Student: Which residue stands out at this site on the DUF1488 domain-containing protein from Burkholderia?

Tutor: A tyrosine on one of the target's strands, which both the first and third helices of our 63-residue minibinder touch. Every structure and binding effect we discuss is computed, and none is measured.

Student: Here are the starting sequences.

Target: MRDHSSRTMTDPTTCLTYPIVCDDLSLSFSAYGTGWGYVAIKLPADIIREKLGANMATREQMLAAFESNRDKITIAVHRHALPSDGRHIQLDKSDF

Binder: MLSYHQIYKLRQKMSIKALLKWRKTLKKYAKKNKKKLSKRSKTHIKNTLDMISLMIEYKRQNQ

Backbone model:
């Protein structure tokens, strides 16, 4: 059975920047890590509500859901190949 | 070159004005050195510019 904490011991370390809140309450942030690089990310608000437990569509709830779910978001990011042209990744429901 | 982690940690110590100047200076550096810079360095600079832009927006939202 896979352990999320052991992923950081066997995989390159991944950090997520603190996000900014967009006008539509989606979150923009970046992920970076030793051994693989950097990617800019958009996390749509409907996914935060539906998959990450934000009860209300407010800035505070979106930010709180992000902080509570950094590990899930990191896993979702790793489902994507890094864009070769440096374009951002938009996460979707299938990533969770 | 600074690592992405070092760049991200600098956001707490830099004003928006300083970040805007850093972004402008780095853009000028990249333009002047376009033919001398390796692909790896160009990619790192592009990603650094993206991180600085994100940091500027973060500070604007939290003024």
């Amino acid at each position: 059975m896979r352990d999320h904490s052991s992923r950081t011991m066997t995989d390159p370390t991944t950090c997520l920047t603190y996000p900014i809140v967009c006008d539509d309450l989606s979150l923009s942030f970046s992920a970076y890590g030793t051994g693989w690089g950097y990617v800019a990310i958009k996390l749509p608000a409907d996914i935060i509500r539906e998959k990450l437990g934000a009860n209300m569509a407010t800035r505070e709830q979106m930010l709180a859901a992000f902080e509570s779910n950094r590990d899930k978001i990191t896993i979702a990011v790793h489902r994507h190949a890094l864009p070769s042209d440096g374009r951002h990744i938009q996460l979707d429901k299938s990533d969770f | 070159m600074l690592s992405y982690h070092q760049i991200y940690k600098l956001r707490q110590k830099m004003s928006i004005k300083a970040l805007l100047k850093w972004r402008k200076t780095l853009k000028k550096y990249a333009k002047k050195n376009k033919k001398k810079l390796s692909k790896r360095s160009k990619t790192h600079i592009k990603n650094t510019l993206d991180m600085i832009s994100l940091m500027i927006e973060y500070k604007r939202q939290n003024q």

How do they meet?

Tutor: That tyrosine is target Y38. Binder helix 1 lies against target T17, Y18, Y32 and Y38, while helix 3 runs from Y38 across S28 and F29 to I20 and V21. Each step alters the parent, meaning the best design so far.

Student: What do L54W and Q61P do together?

Tutor: Predicted affinity is much lower, and the binder has no reliable placement. Both sit in helix 3, where L54 rests on target I20, S28 and F29, and Q61 touches I20 and hydrogen-bonds to the V21 backbone. Tryptophan may crowd the interface, while proline forfeits that bond and may distort the helix.

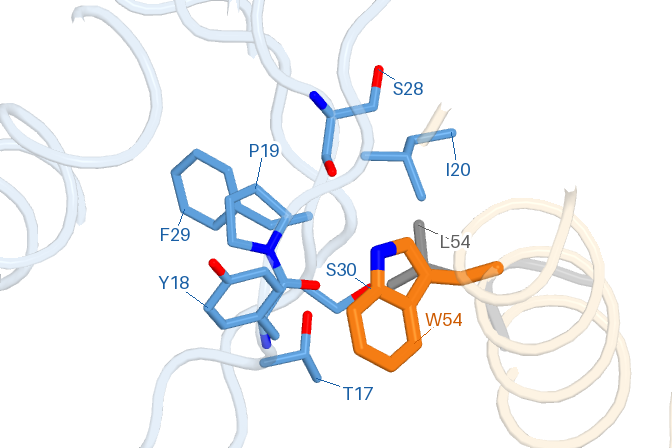
L54W laid onto the parent's pose near target I20, S28 and F29, with the old side chain gray, the new one orange and target residues blue. These views use one predicted model apiece and draw its polar contacts as dashes; only those that persist from model to model count as bonds in the text.

Student: What about D50Y?

Tutor: It is predicted to be neutral. This helix 3 position trades contact with target Y38 for A40 and H88, while binder Q61 stops packing against V21. The gains and losses may cancel.

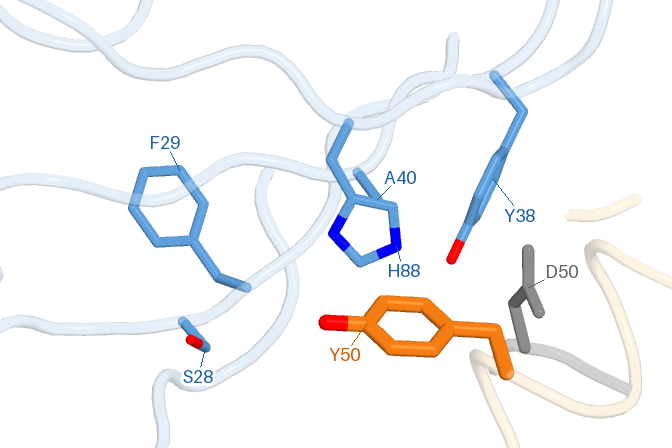
D50Y with target Y38, A40 and H88.

Student: And E57D with Y58P?

Tutor: They are predicted to destabilize the complex severely, leaving its arrangement uncertain. In the parent, E57 leans on target I20 and Y58 on Y18. Aspartate has less reach, and proline removes a ring and strains helix 3, so either could be responsible.

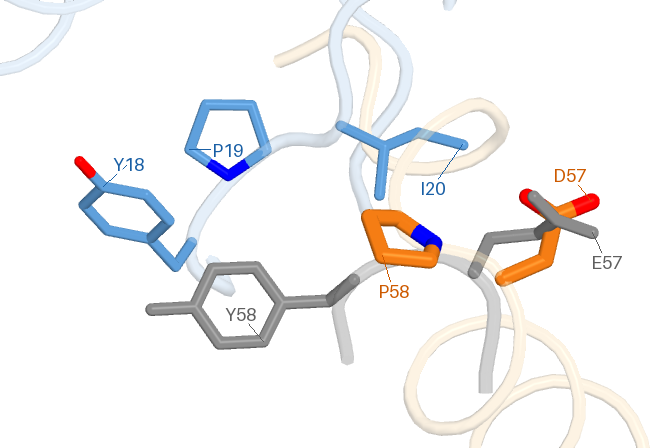
E57D and Y58P laid onto the parent's pose beside target Y18, P19 and I20.

Student: How does E57R fare?

Tutor: It is predicted to diminish binding sharply, and no dependable pose emerges. Glutamate's contact with target I20 hardly explains so large an effect. Perhaps reversing the charge is unfavorable in an already lysine-rich binder.

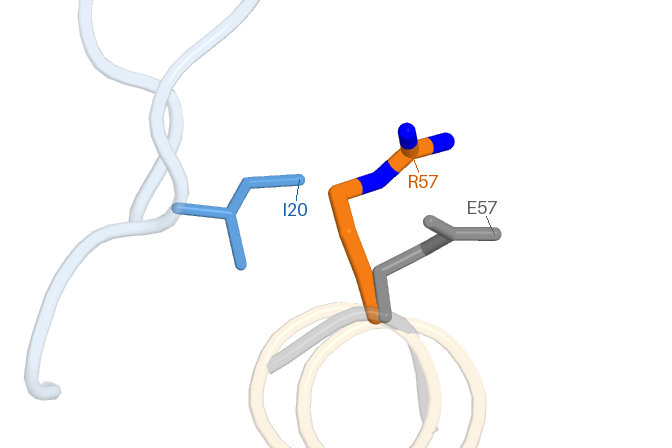
E57R laid onto the parent's pose beside target I20.

Student: Suppose we combine Y58V and Q61I.

Tutor: Predicted affinity is far lower, with no trustworthy placement. Valine cannot cover target Y18 as a ring does, and isoleucine cannot hydrogen-bond to V21. Both also branch near the backbone, which helices tend to dislike.

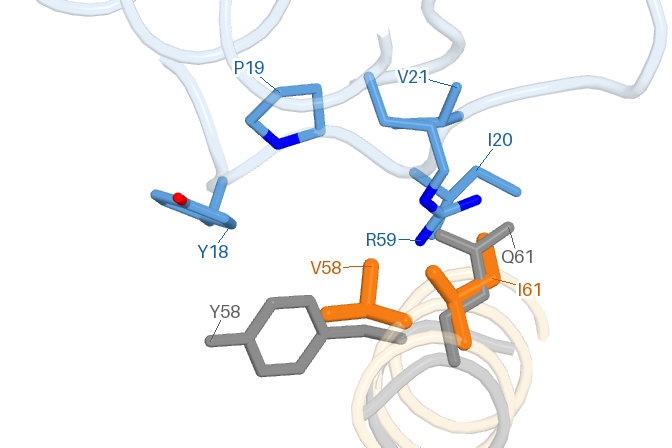
Y58V and Q61I laid onto the parent's pose near target Y18, I20 and V21.

Student: What follows from Y8R and Q61K?

Tutor: They are predicted to be strongly deleterious, and the pose is unresolved. In helix 1, Y8 lies against target T17 and Y32 and hydrogen-bonds to the Y18 backbone. Replacing that ring and the neutral Q61 amide with positive charges may disturb both helices' contacts.

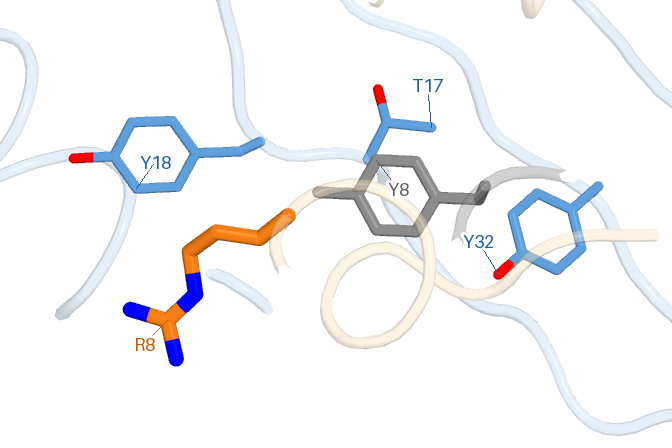
Y8R laid onto the parent's pose among target T17, Y18 and Y32.

Student: How about K46R with D50H?

Tutor: They are predicted to boost binding, and this design becomes the parent. Where D50 only touched target Y38, H50 hydrogen-bonds to it and also reaches A40. The binder's M51 backbone gains a bond to Y38 too. R46, like the lysine before it, merely brushes the target loop at D85 and G86, now including S84. Histidine's mix of ring and polar atoms looks helpful, but this step cannot separate the two substitutions.

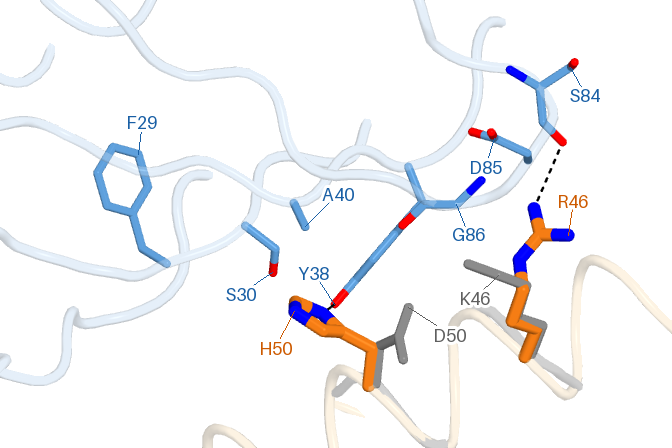
K46R and D50H with target Y38, A40, S84, D85 and G86.

Student: From that parent, what do E57D and Y58F give?

Tutor: Much lower predicted affinity, without a credible pose. Phenylalanine keeps a ring to offer target Y18, so I suspect the shortened reach toward I20 at position 57, although the missing hydroxyl could matter.

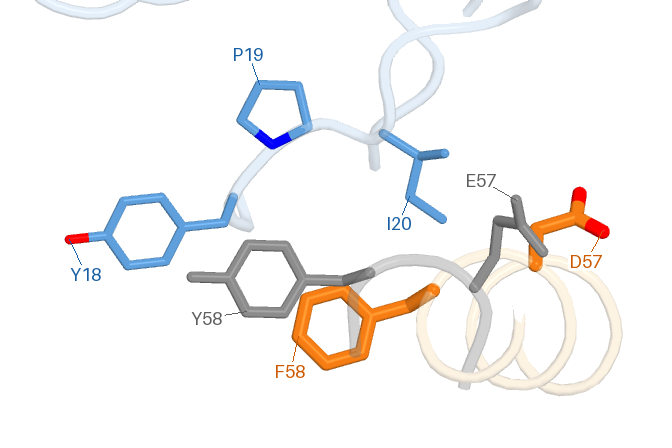
E57D and Y58F beside target Y18, P19 and I20.

Student: And R11F?

Tutor: It is predicted to stabilize the complex and is carried into the new parent. Neither side chain at this helix 1 position touches the target consistently, but neighboring Q12 gains a hydrogen bond to target Y18. The benefit may be indirect, perhaps through helix packing or reduced positive charge.

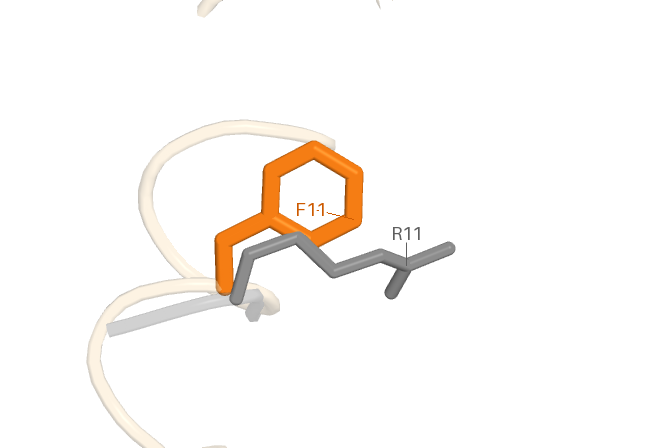
R11F, with no target residue close enough to be drawn.

Student: What happens with Q12Y and Y58W?

Tutor: Predicted affinity is essentially unchanged. Y12 gives up the hydrogen bond to target Y18 but stays against it, and W58 meets Y18 as tyrosine did. That target ring seems to accept different aromatic partners.

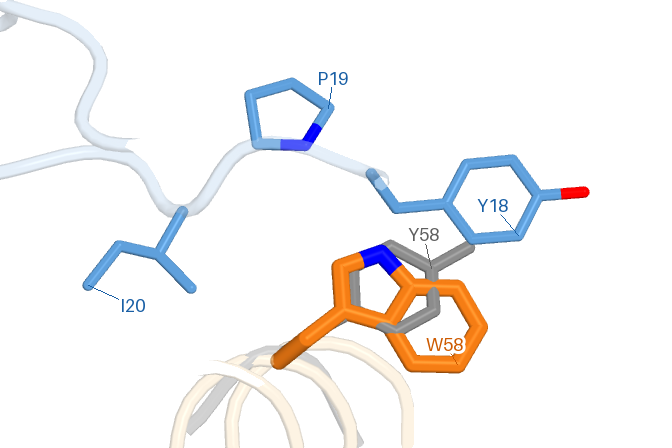
Y58W beside target Y18, P19 and I20.

Student: What of H5V with Q61F?

Tutor: That design is far inferior by the computed score. In helix 1, V5 still touches target Y32 but loses histidine's hydrogen bond to it. Q61 in this parent bonds to both target V21 and R59, whereas F61 only rests against R59. New bonds from binder R46 to the D85 backbone and from H50 to S30 apparently cannot compensate.

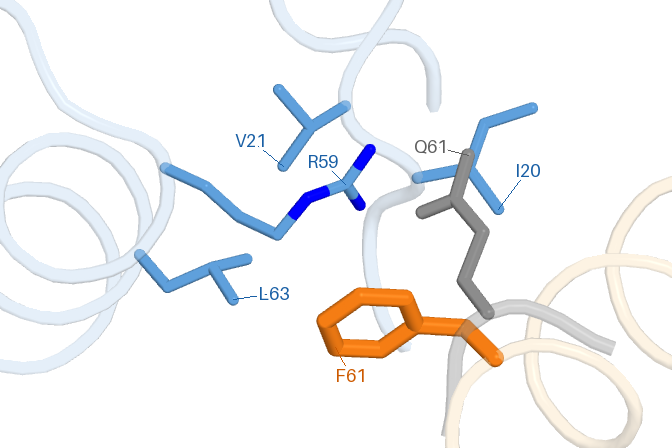
Q61F near target I20, V21 and R59.

Student: How does N47D compare?

Tutor: It is predicted to be neutral. Aspartate, similar in size to asparagine, keeps this helix 3 position against target Y38. Binder Q12 loses its bond to Y18, suggesting that bond contributes little.

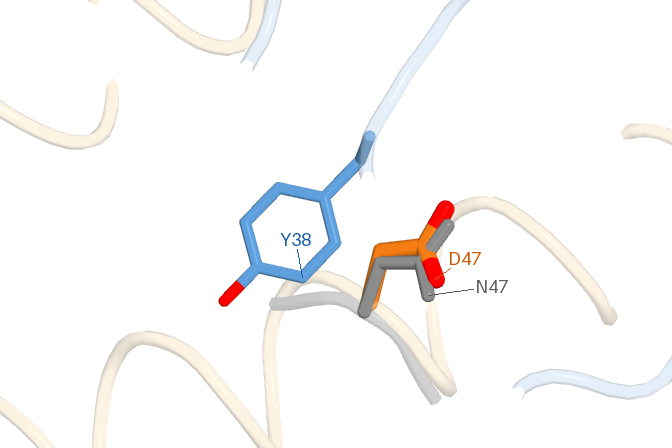
N47D beside target Y38.

Student: And Q61I by itself?

Tutor: Predicted affinity is lower. Isoleucine retains contact with target I20 but loses the bonds to V21 and R59, and the Q12 bond to Y18 also disappears. This isolates position 61, and suggests that hydrophobic contact cannot replace glutamine's hydrogen bonding.

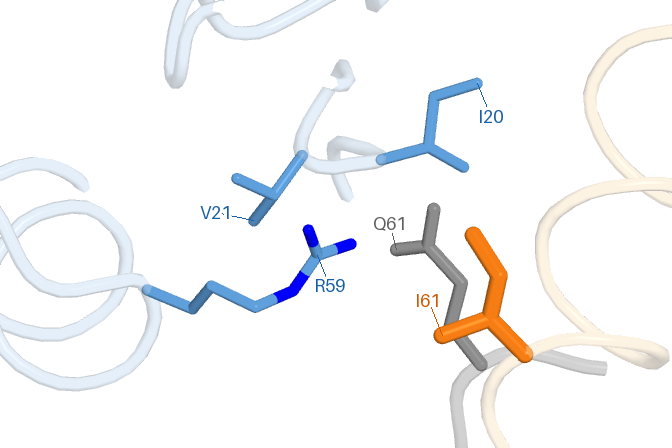
Q61I near target I20, V21 and R59.

Student: What do Y4I and Q12Y do?

Tutor: They leave predicted binding about the same. In helix 1, I4 loses target G37 but still meets Y32 and Y38, while Y12 again lies on Y18 without a hydrogen bond. A smaller hydrophobic group seems adequate at position 4.

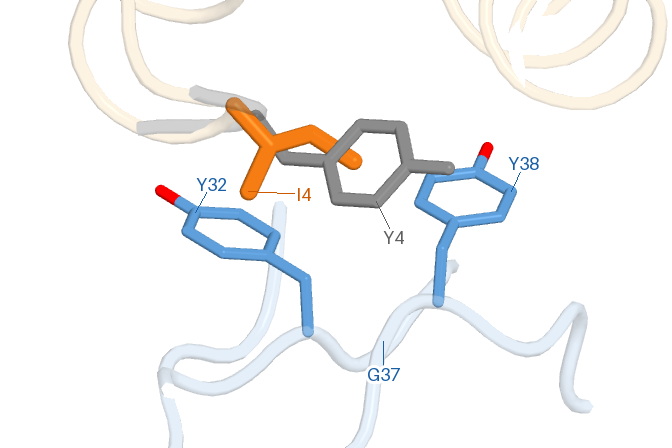
Y4I with target Y32, G37 and Y38.

Student: And Y8F with Y58W?

Tutor: The pair is predicted to be neutral. F8 cannot bond to the target Y18 backbone, but it packs against T17, Y18 and Y32. W58 stays on Y18, and binder M55 joins it. The ring at position 8 may matter more than its hydroxyl.

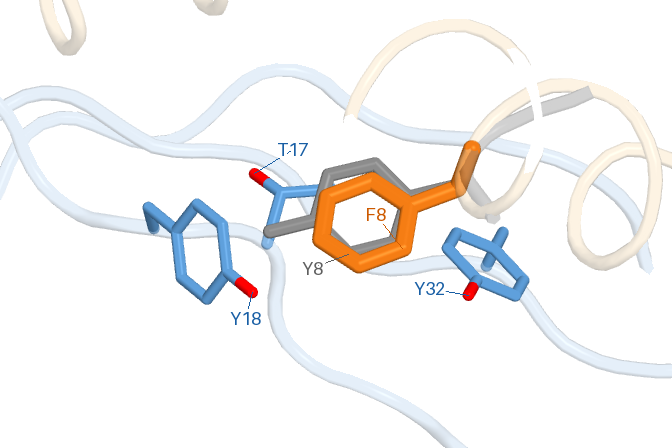
Y8F among target T17, Y18 and Y32.

Student: Where do Y58A and Q61L leave us?

Tutor: They are predicted to diminish binding greatly. Alanine only grazes target Y18, P19 and I20, and leucine keeps I20 without the bonds to V21 and R59. Binder Q12 also loses its bond to Y18, and R46 its contact with G86. Removing a ring and an amide together probably loosens this end of helix 3.

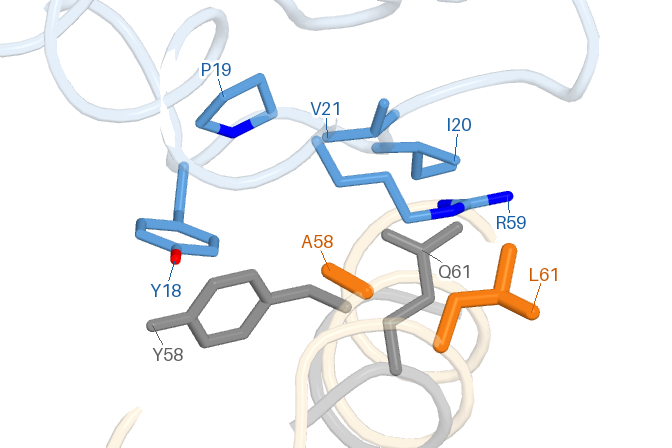
Y58A and Q61L near target Y18, I20, V21 and R59.

Student: What about M51W with Q61M?

Tutor: They are predicted to destabilize the complex markedly, and no convincing pose remains. Flexible M51 in helix 3 fits against target Y32 and Y38, where rigid tryptophan may be too bulky. Methionine at 61 lacks the amide that bonds to V21 and R59. Either could account for the loss.

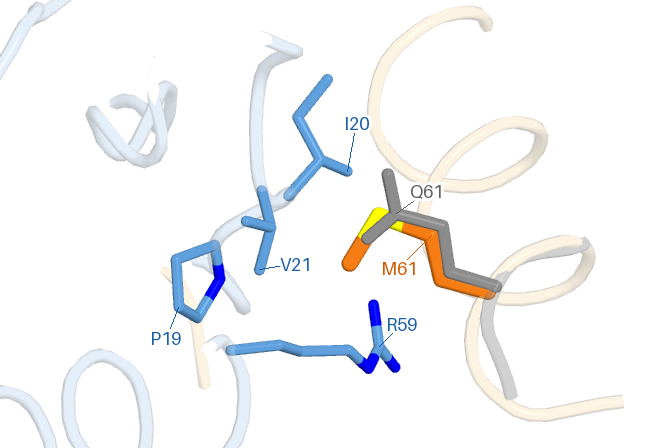
Q61M laid onto the parent's pose near target I20, V21 and R59.

Student: Which design comes out best overall?

Tutor: The one carrying R11F, K46R and D50H. Its predicted affinity is much higher than the starting design's, and its interface is modelled with confidence.

Final binder: MLSYHQIYKLFQKMSIKALLKWRKTLKKYAKKNKKKLSKRSKTHIRNTLHMISLMIEYKRQNQ

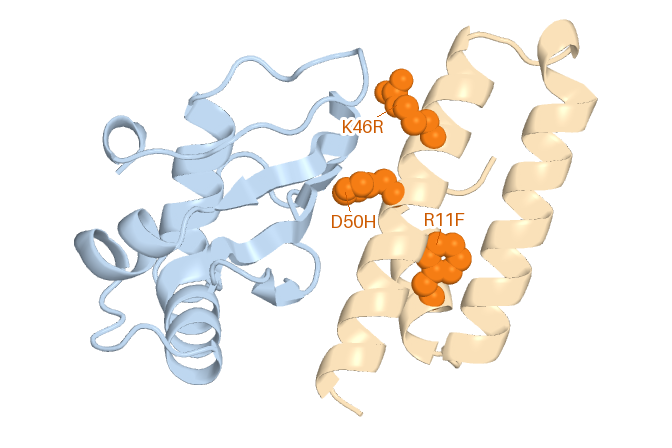
The whole final complex, with the target pale blue, the binder pale orange and the side chains at 11, 46 and 50 as orange spheres.

Student: So what does this target want from a binder?

Tutor: The predictions favor covering its tyrosines with rings and hydrophobic groups, supported by well-placed hydrogen bonds. In helix 1, that means a hydrophobic residue at 4, H5 bonding to target Y32, and an aromatic at 8. F11 is favored despite making no steady contact, and positions 12 and 47 allow some variation.

In helix 3, they favor H50 against target Y38, together with R46, which bonds to the S84 backbone in the final model. M51 and L54 supply the central packing, E57 meets I20, tyrosine or tryptophan at 58 covers Y18, and Q61 bonds to V21 and R59.

Reversing the charge at 57 and putting isoleucine at 61 are each disfavored alone, and every design that replaces either parent residue is predicted to bind less well. Helix prolines, tryptophan at 51 or 54, arginine at 8, valine at 5 and small residues at 58 also look best avoided, though that evidence comes only from paired substitutions.